# Tuning a minibinder against a phenylacetic acid degradation protein

Our target was a phenylacetic acid degradation protein from a Gammaproteobacteria bacterium.

Target sequence: MTGTAMDVFKQDNYAAHLGLEIVEINEGSSLVKMPIRPFHLNGGGRVHGGALLSLADLALAAAAISRGDYGSAVSVQMNFMKGATEGTLWARGIELSSGRSIRHYQVSVEDDNQTLIGSFQGTVYLMQNPDKLLNKSQQKK

The site was a surface of strands and adjoining loops, mixing polar side chains with hydrophobic patches. Against it lay an 85-residue minibinder.

Starting binder: MELTVLNGSYTTEDGDLVFINATLFYDDDEWKAFIVVLAVDEDGKYAPLHKEEEIKDPENPKKEFLEKVAKFAKKAAKEVLKAIR

Structure prediction before any mutation:
Amino acid sequence: MTGTAMDVFKQDNYAAHLGLEIVEINEGSSLVKMPIRPFHLNGGGRVHGGALLSLADLALAAAAISRGDYGSAVSVQMNFMKGATEGTLWARGIELSSGRSIRHYQVSVEDDNQTLIGSFQGTVYLMQNPDKLLNKSQQKK
Amino acid sequence: MELTVLNGSYTTEDGDLVFINATLFYDDDEWKAFIVVLAVDEDGKYAPLHKEEEIKDPENPKKEFLEKVAKFAKKAAKEVLKAIR
């Protein structure tokens, strides 16, 4: 399961371009890091809110797919609490609830000092025919 | 699929910040609310609390949703801030 999830994320060119690194994927949880580079910074010299959102989104996706379920985020929201300028950012994704079609995730983004940089919530809608979607990601390789 | 989203925040009298993120959705043959309350104290200590609730009024689910969000958010913010202090 985790090996299959890692294979899907190896093809994520956007995550690779941003330098996002999946550190852990466990059942319903994830850890993703982003070493801060100059191209992450906005005009004010702080990590761009879009980069923070992209980091948190990958952590959500990793936590969701780790369960073997295939789905899409249908709503996300992020609270930006502090700016970051250097070091590494860590996004921890956790599934908070699940039902037949809808699951909820939270991602906390922290710096190296465990200071909360942002919090993110996401709602995932699950596909009812996972074999078709797994065939796309696993069997076509 | 139908999803209603509520997001809000406020600052307590003590200067603590509270975020509320809630959804109203239909799943498992019922309307449900999922509510997340995250509180951050002045020192940056934080914790979330969450709850999933059934919404029992299928004809006016949004009204019941708002009432339950408000009730849980007030209670949860107090509990979280007390615990992380």

All structures and outcomes here were computed rather than measured, so experiments might show something different.

At the start, the binder's second strand ran from target N79 and M81, past target H104, to the loop around target R100. We compared each variant with the best design up to that point, the reference. Residues belong to the binder unless marked as the target's.

## 1. L3->M + Y46->E

The binder with L3->M + Y46->E was a weaker predicted hit than the reference. In the opening loop, methionine added contact with target V74. On strand 4, Y46 had hydrogen-bonded to target E110; glutamate bonded to target S108 instead and brought two negative charges together. Repulsion was a plausible cause, though neither mutation was tried alone.

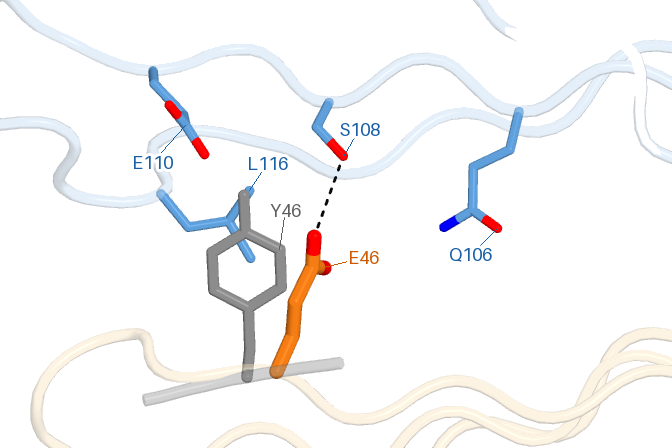
Y46->E near target Q106, S108, E110 and L116, with the old side chain gray, the new one orange and target residues blue. Only one of the repeated predictions is pictured each time, with dashes for its possible hydrogen bonds; the text follows the consensus of the predictions, so the two can differ.

## 2. D28->N

If tested, D28->N was expected to come out behind the reference. This loop aspartate had hydrogen-bonded to the backbone of target R100. Asparagine hardly reached that residue, and neighboring D27 lost its bond to the backbone of target I102. Negative charge may have helped seat the loop beside the arginine.

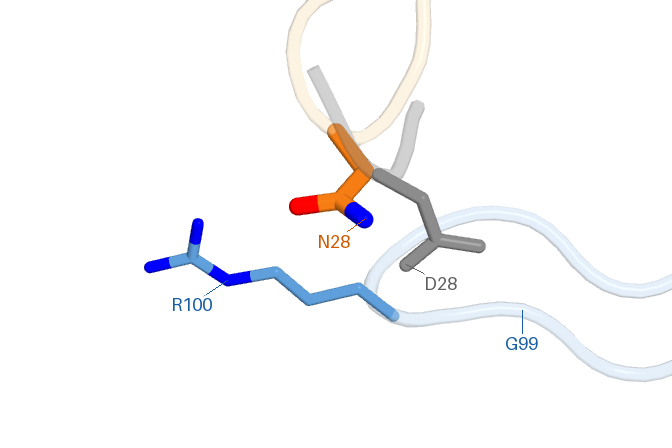
D28->N beside target G99 and R100.

## 3. P48->S

The prediction classified P48->S as affinity-enhancing. Proline on strand 4 had rested against target Q106, which serine only grazed. V40 gained contact with target M81, while T23 traded its hydrogen bond to target H104 for packing. Proline lacks a backbone NH and fits strands poorly, so replacing it may have relaxed the sheet. This variant became the reference.

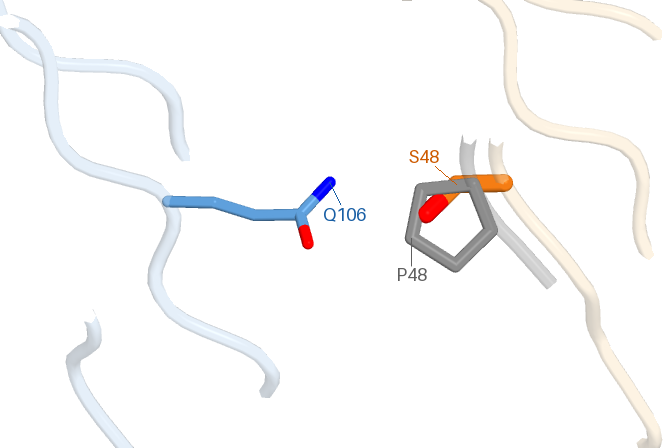
P48->S opposite target Q106.

## 4. D43->K

Here D43->K kept predicted binding steady. Both side chains merely brushed target K82 and T115 from a loop, probably too loosely for charge reversal to matter. The reference kept D43.

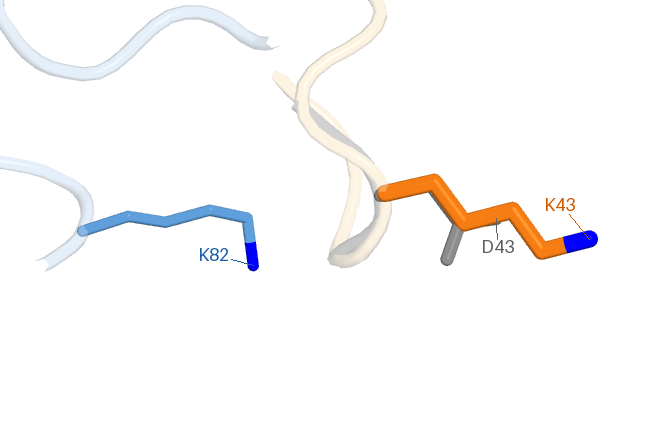
D43->K near target K82.

## 5. T23->V + F34->Y

The model's output for T23->V + F34->Y was severely impaired binding. Valine on strand 2 lay against target H104, as threonine had. On strand 3, tyrosine kept phenylalanine's contacts with target L96, S97 and H104 and added a hydrogen bond to the backbone of target L96. However, E52 lost its bond to target S97, and the salt bridge to target R100 moved from D29 to D28. This pair alone could not tell us which mutation hurt.

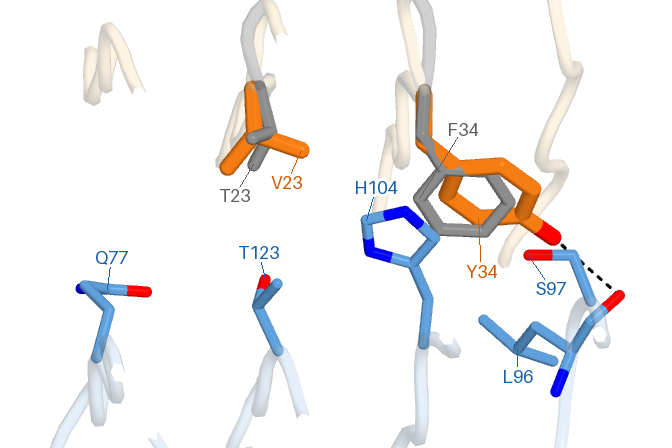
T23->V + F34->Y among target Q77, L96, S97, H104 and T123.

## 6. F19->Y + F25->E + D29->E

With F19->Y + F25->E + D29->E in place, the binder was predicted to underperform the reference. Position 19 kept its partners. At 25, also on strand 2, a hydrogen bond replaced aromatic packing against target H104. Loop residue 29 lost its salt bridge to target R100, and D27 loosened its hold nearby. Any of these losses could have contributed.

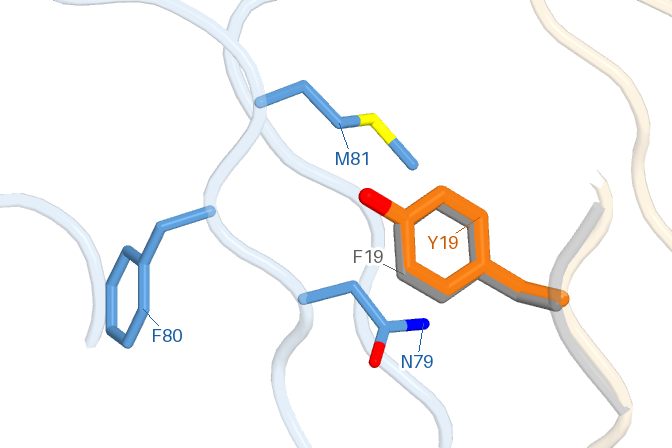
F19->Y beside target N79, F80 and M81.

## 7. V36->L + H50->Y

The binder with V36->L + H50->Y was modelled as a hit comparable to the reference. On strand 3, position 36 switched from target Q121 to target Q106; on strand 4, tyrosine covered target L96 as histidine had. These looked like even trades, and neither was kept.

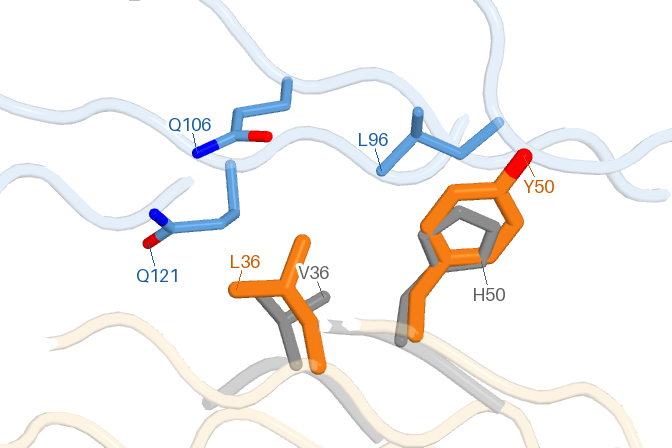
V36->L + H50->Y with target L96, Q106 and Q121.

## 8. F34->Y

In a test, F34->Y alone would be expected to fall far behind the reference. The hydroxyl again bonded to the backbone of target L96, but hydrogen bonds from N21 to target Q77 and from E52 to target S97 vanished. So tyrosine was enough for a large loss, perhaps because accommodating its hydroxyl shifted the sheet.

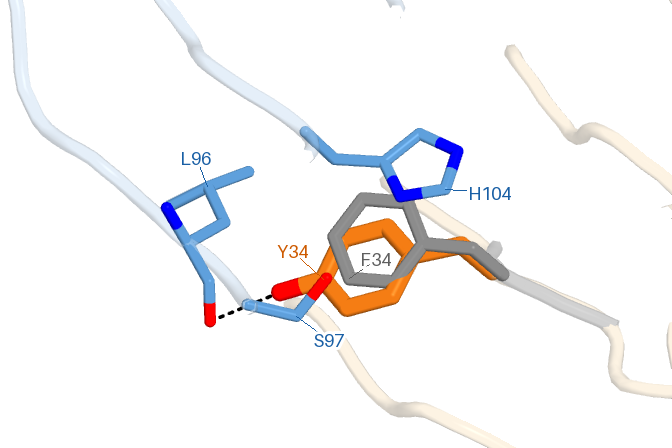
F34->Y against target L96, S97 and H104.

## 9. N7->S + F34->W

N7->S + F34->W was computed to be strongly affinity-reducing. On strand 1, the shorter serine nearly lost contact with target Q77. Tryptophan left target S97 and reached target Y105 and Q121, while V36 lost touch with the latter. Crowding at 34 would fit the tyrosine result, although serine may have contributed.

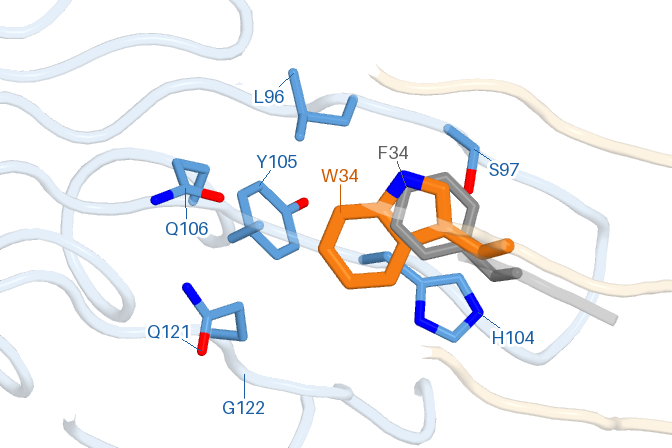
F34->W amid target L96, S97, H104, Y105 and Q121.

## 10. F25->Y + D28->M

Here F25->Y + D28->M lowered predicted binding. Tyrosine kept the ring against target I102 and H104 and added a hydrogen bond to that histidine. Methionine leaned on target R100, but positions 27 and 28 both lost their bonds to its backbone. Given variant 2, removing the acid at 28 seemed the likelier cause.

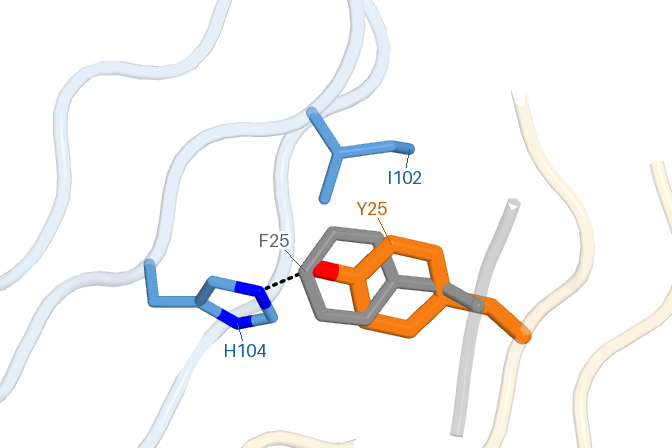
F25->Y beside target I102 and H104.

## 11. D27->E

For D27->E, the model returned impaired binding. At the end of strand 2, glutamate preserved the hydrogen bonds to target R100, S101 and I102 but no longer nestled against those residues. The contacts of D28 and D29 also rearranged. The charge was unchanged, so the extra methylene apparently spoiled a close fit.

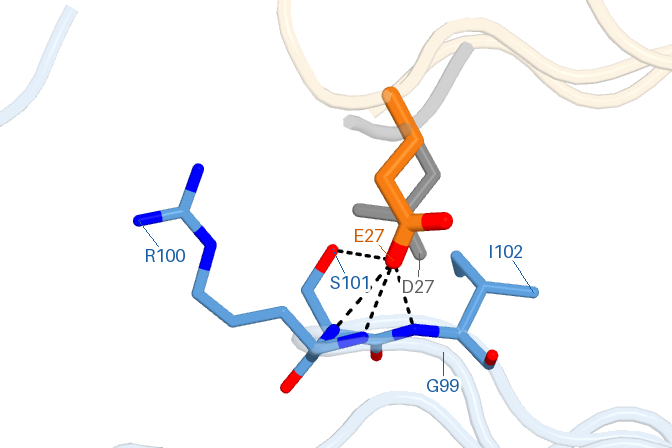
D27->E at target G99, R100, S101 and I102.

## 12. M1->L + F34->L

With M1->L + F34->L in place, the binder outperformed the reference in the prediction. At the N-terminus, leucine covered the same hydrophobic patch as methionine: target V74, I102 and Y125. L34 kept target L96 and H104 while releasing target S97, and S48 gained a hydrogen bond to target Q106.

A smaller residue at 34 may have let the surfaces settle together, though either mutation could have helped. Notice that E52 lost its bond to target S97 here too, so that loss alone hardly explained the earlier results at 34. Both leucines joined the reference.

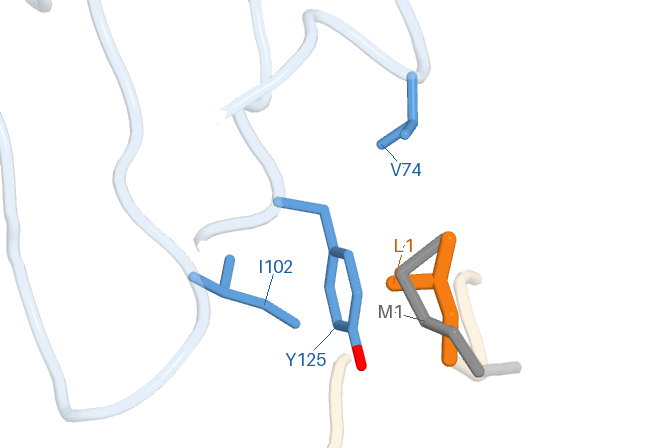
M1->L against target V74, I102 and Y125.

## 13. L17->R + F25->Y + Y26->F

The binder with L17->R + F25->Y + Y26->F was a stronger predicted hit than the reference. All three sat on strand 2. L17 had made no lasting contact, whereas the longer arginine lay along target M81 and hydrogen-bonded to its backbone. Y25 retained packing against target I102 and H104, and position 26 lost only a marginal contact. Arginine's reach offered a plausible explanation, but it was not isolated. All three were carried forward.

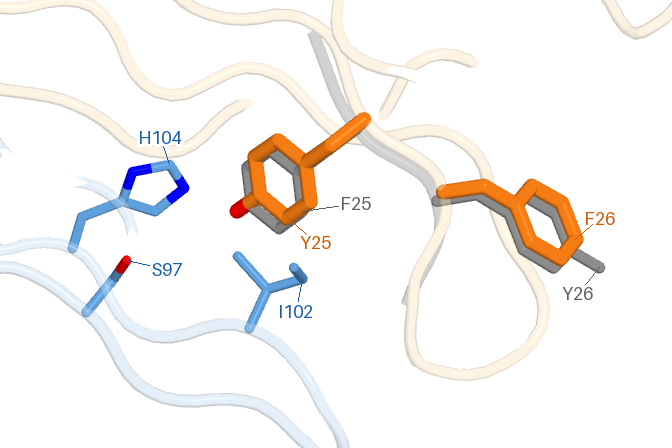
F25->Y + Y26->F near target S97, I102 and H104.

## 14. N7->D + F19->W + N21->D

If tested, N7->D + F19->W + N21->D was expected to trail the reference by a wide margin. D7 drew away from target Q77. W19 still met target N79 and M81, and D21 still bonded to target Q77 and N79, but R17 and V40 both lost target M81. Tryptophan's bulk or the cost of partly burying two new charges might have been responsible.

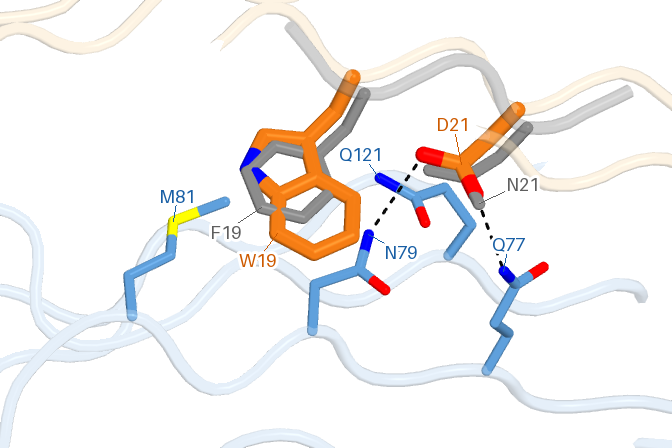
F19->W + N21->D with target Q77, N79, M81 and Q121.

## 15. L3->W + E52->G

The model classed L3->W + E52->G as affinity-reducing. Tryptophan gave up leucine's contact with target T123 for target V74 and S75. E52 had only skimmed target S97, but flexible glycine may have weakened strand 4. The contacts could not separate these effects.

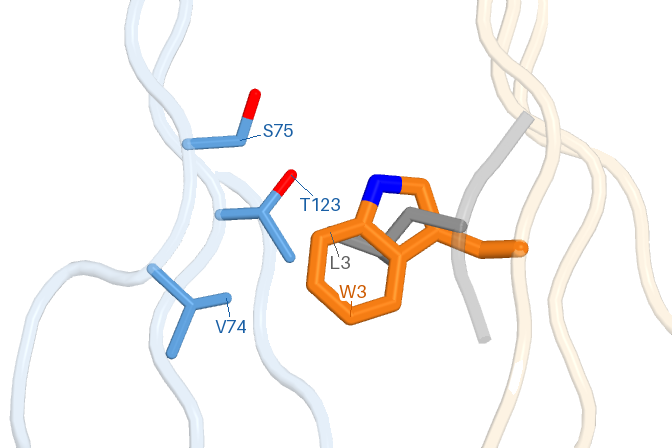
L3->W near target V74, S75 and T123.

## 16. V36->A + L38->K + E42->D

Here V36->A + L38->K + E42->D lowered computed binding. Position 36 remained marginal, and loop residue 42 kept its backbone bond to target K82. On strand 3, L38 had touched target L116; lysine met target S119 instead. Bonds from N21 to target N79 and from S48 to target Q106 also disappeared. Breaking the hydrophobic leucine pair probably contributed.

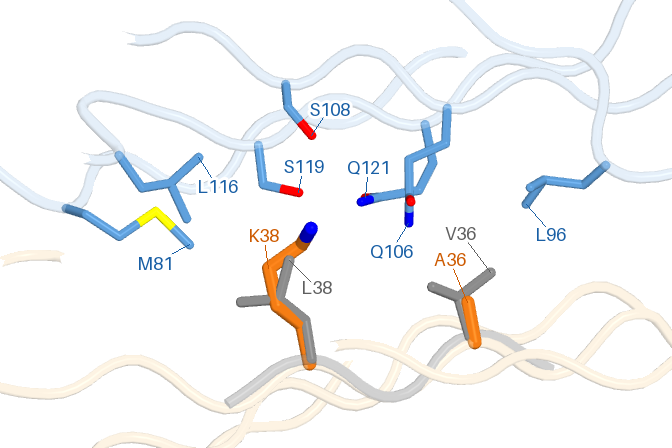
V36->A + L38->K facing target Q106, L116, S119 and their neighbors.

## 17. D28->E + D43->N

The model's output for D28->E + D43->N was essentially unaltered binding. Glutamate exchanged the bond to the target's backbone for packing against target G99 and R100, while position 43 stayed peripheral. Set beside asparagine and methionine, this suggested that charge at 28 mattered more than that particular bond. Neither mutation was retained.

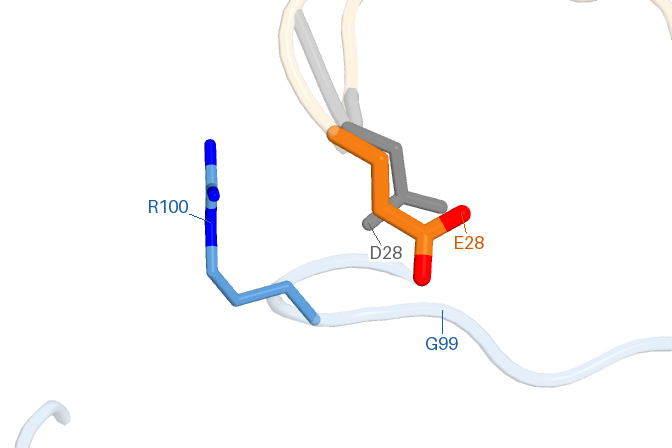
D28->E beside target G99 and R100.

## 18. F19->Y

With F19->Y in place, the binder roughly matched the reference's predicted affinity. The ring still covered target N79 and M81, although R17 and V40 lost their hold on that methionine. That cautioned us against explaining variants 13 and 14 by those contacts alone. F19 stayed.

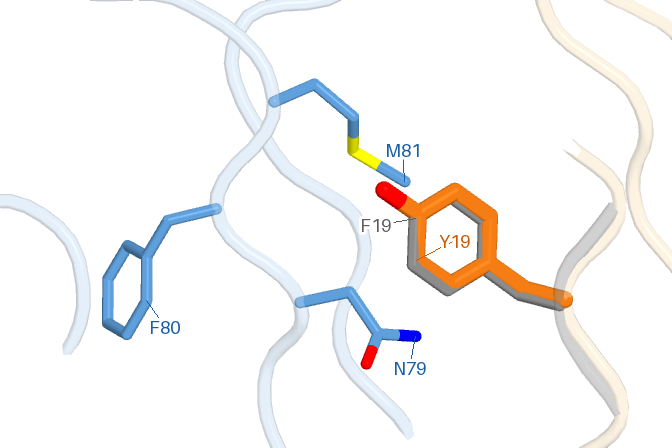
F19->Y against target N79, F80 and M81.

## 19. E42->Q + E52->Q

The binder with E42->Q + E52->Q was predicted to be a hit on par with the reference. Residue 42 bonded to target K82 through its own backbone, and residue 52 remained at the fringe of target S97, so neither charge appeared necessary. The reference was unchanged.

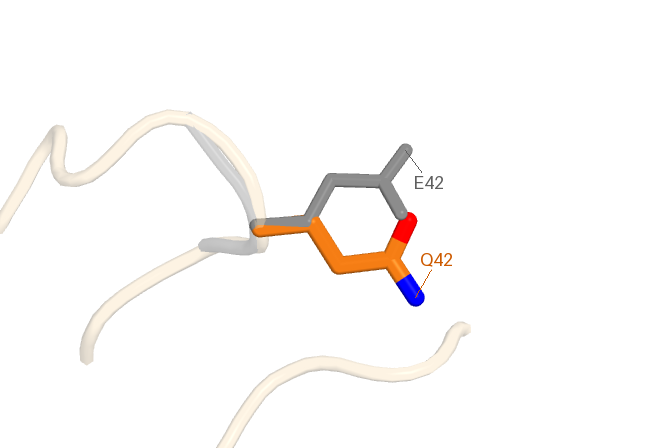
E42->Q, with no target residue close enough to draw.

## The final design

The best design overall was variant 13, carrying M1->L + L17->R + F25->Y + Y26->F + F34->L + P48->S. Its predicted binding was far better than the starting binder's, and its interface was modelled with confidence.

Final binder: LELTVLNGSYTTEDGDRVFINATLYFDDDEWKALIVVLAVDEDGKYASLHKEEEIKDPENPKKEFLEKVAKFAKKAAKEVLKAIR

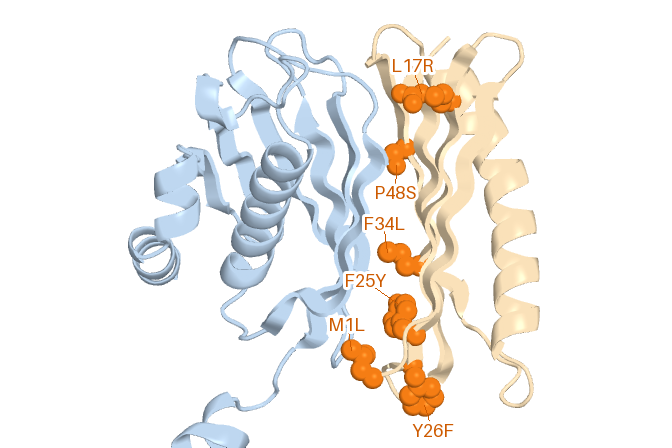
The final complex, with the target pale blue, the binder pale orange and side chains that differ from the start as orange spheres.

So what did this target want? The predictions favored hydrophobic side chains over its hydrophobic patches: L1 at target V74, I102 and Y125, a compact L34 at target L96, and L38 at target L116. Phenylalanine or tyrosine suited position 19, over target M81, and position 25, over target I102 and H104.

Around target R100, they favored a short aspartate at 27 and an acid at 28, with D29 supplying a salt bridge. The preferred design also made hydrogen bonds from N21 to target Q77 and N79, Y46 to target E110, S48 to target Q106, and R17 to the backbone of target M81. Positions 42 and 43 appeared tolerant.

The predictions argued most clearly against tyrosine at 34, and also against proline at 48, lengthening 27 and neutralizing 28. With less certainty, because the mutations came in groups, they disfavored tryptophan at 34, lysine at 38, and acids at 7, 21, 25 or 46.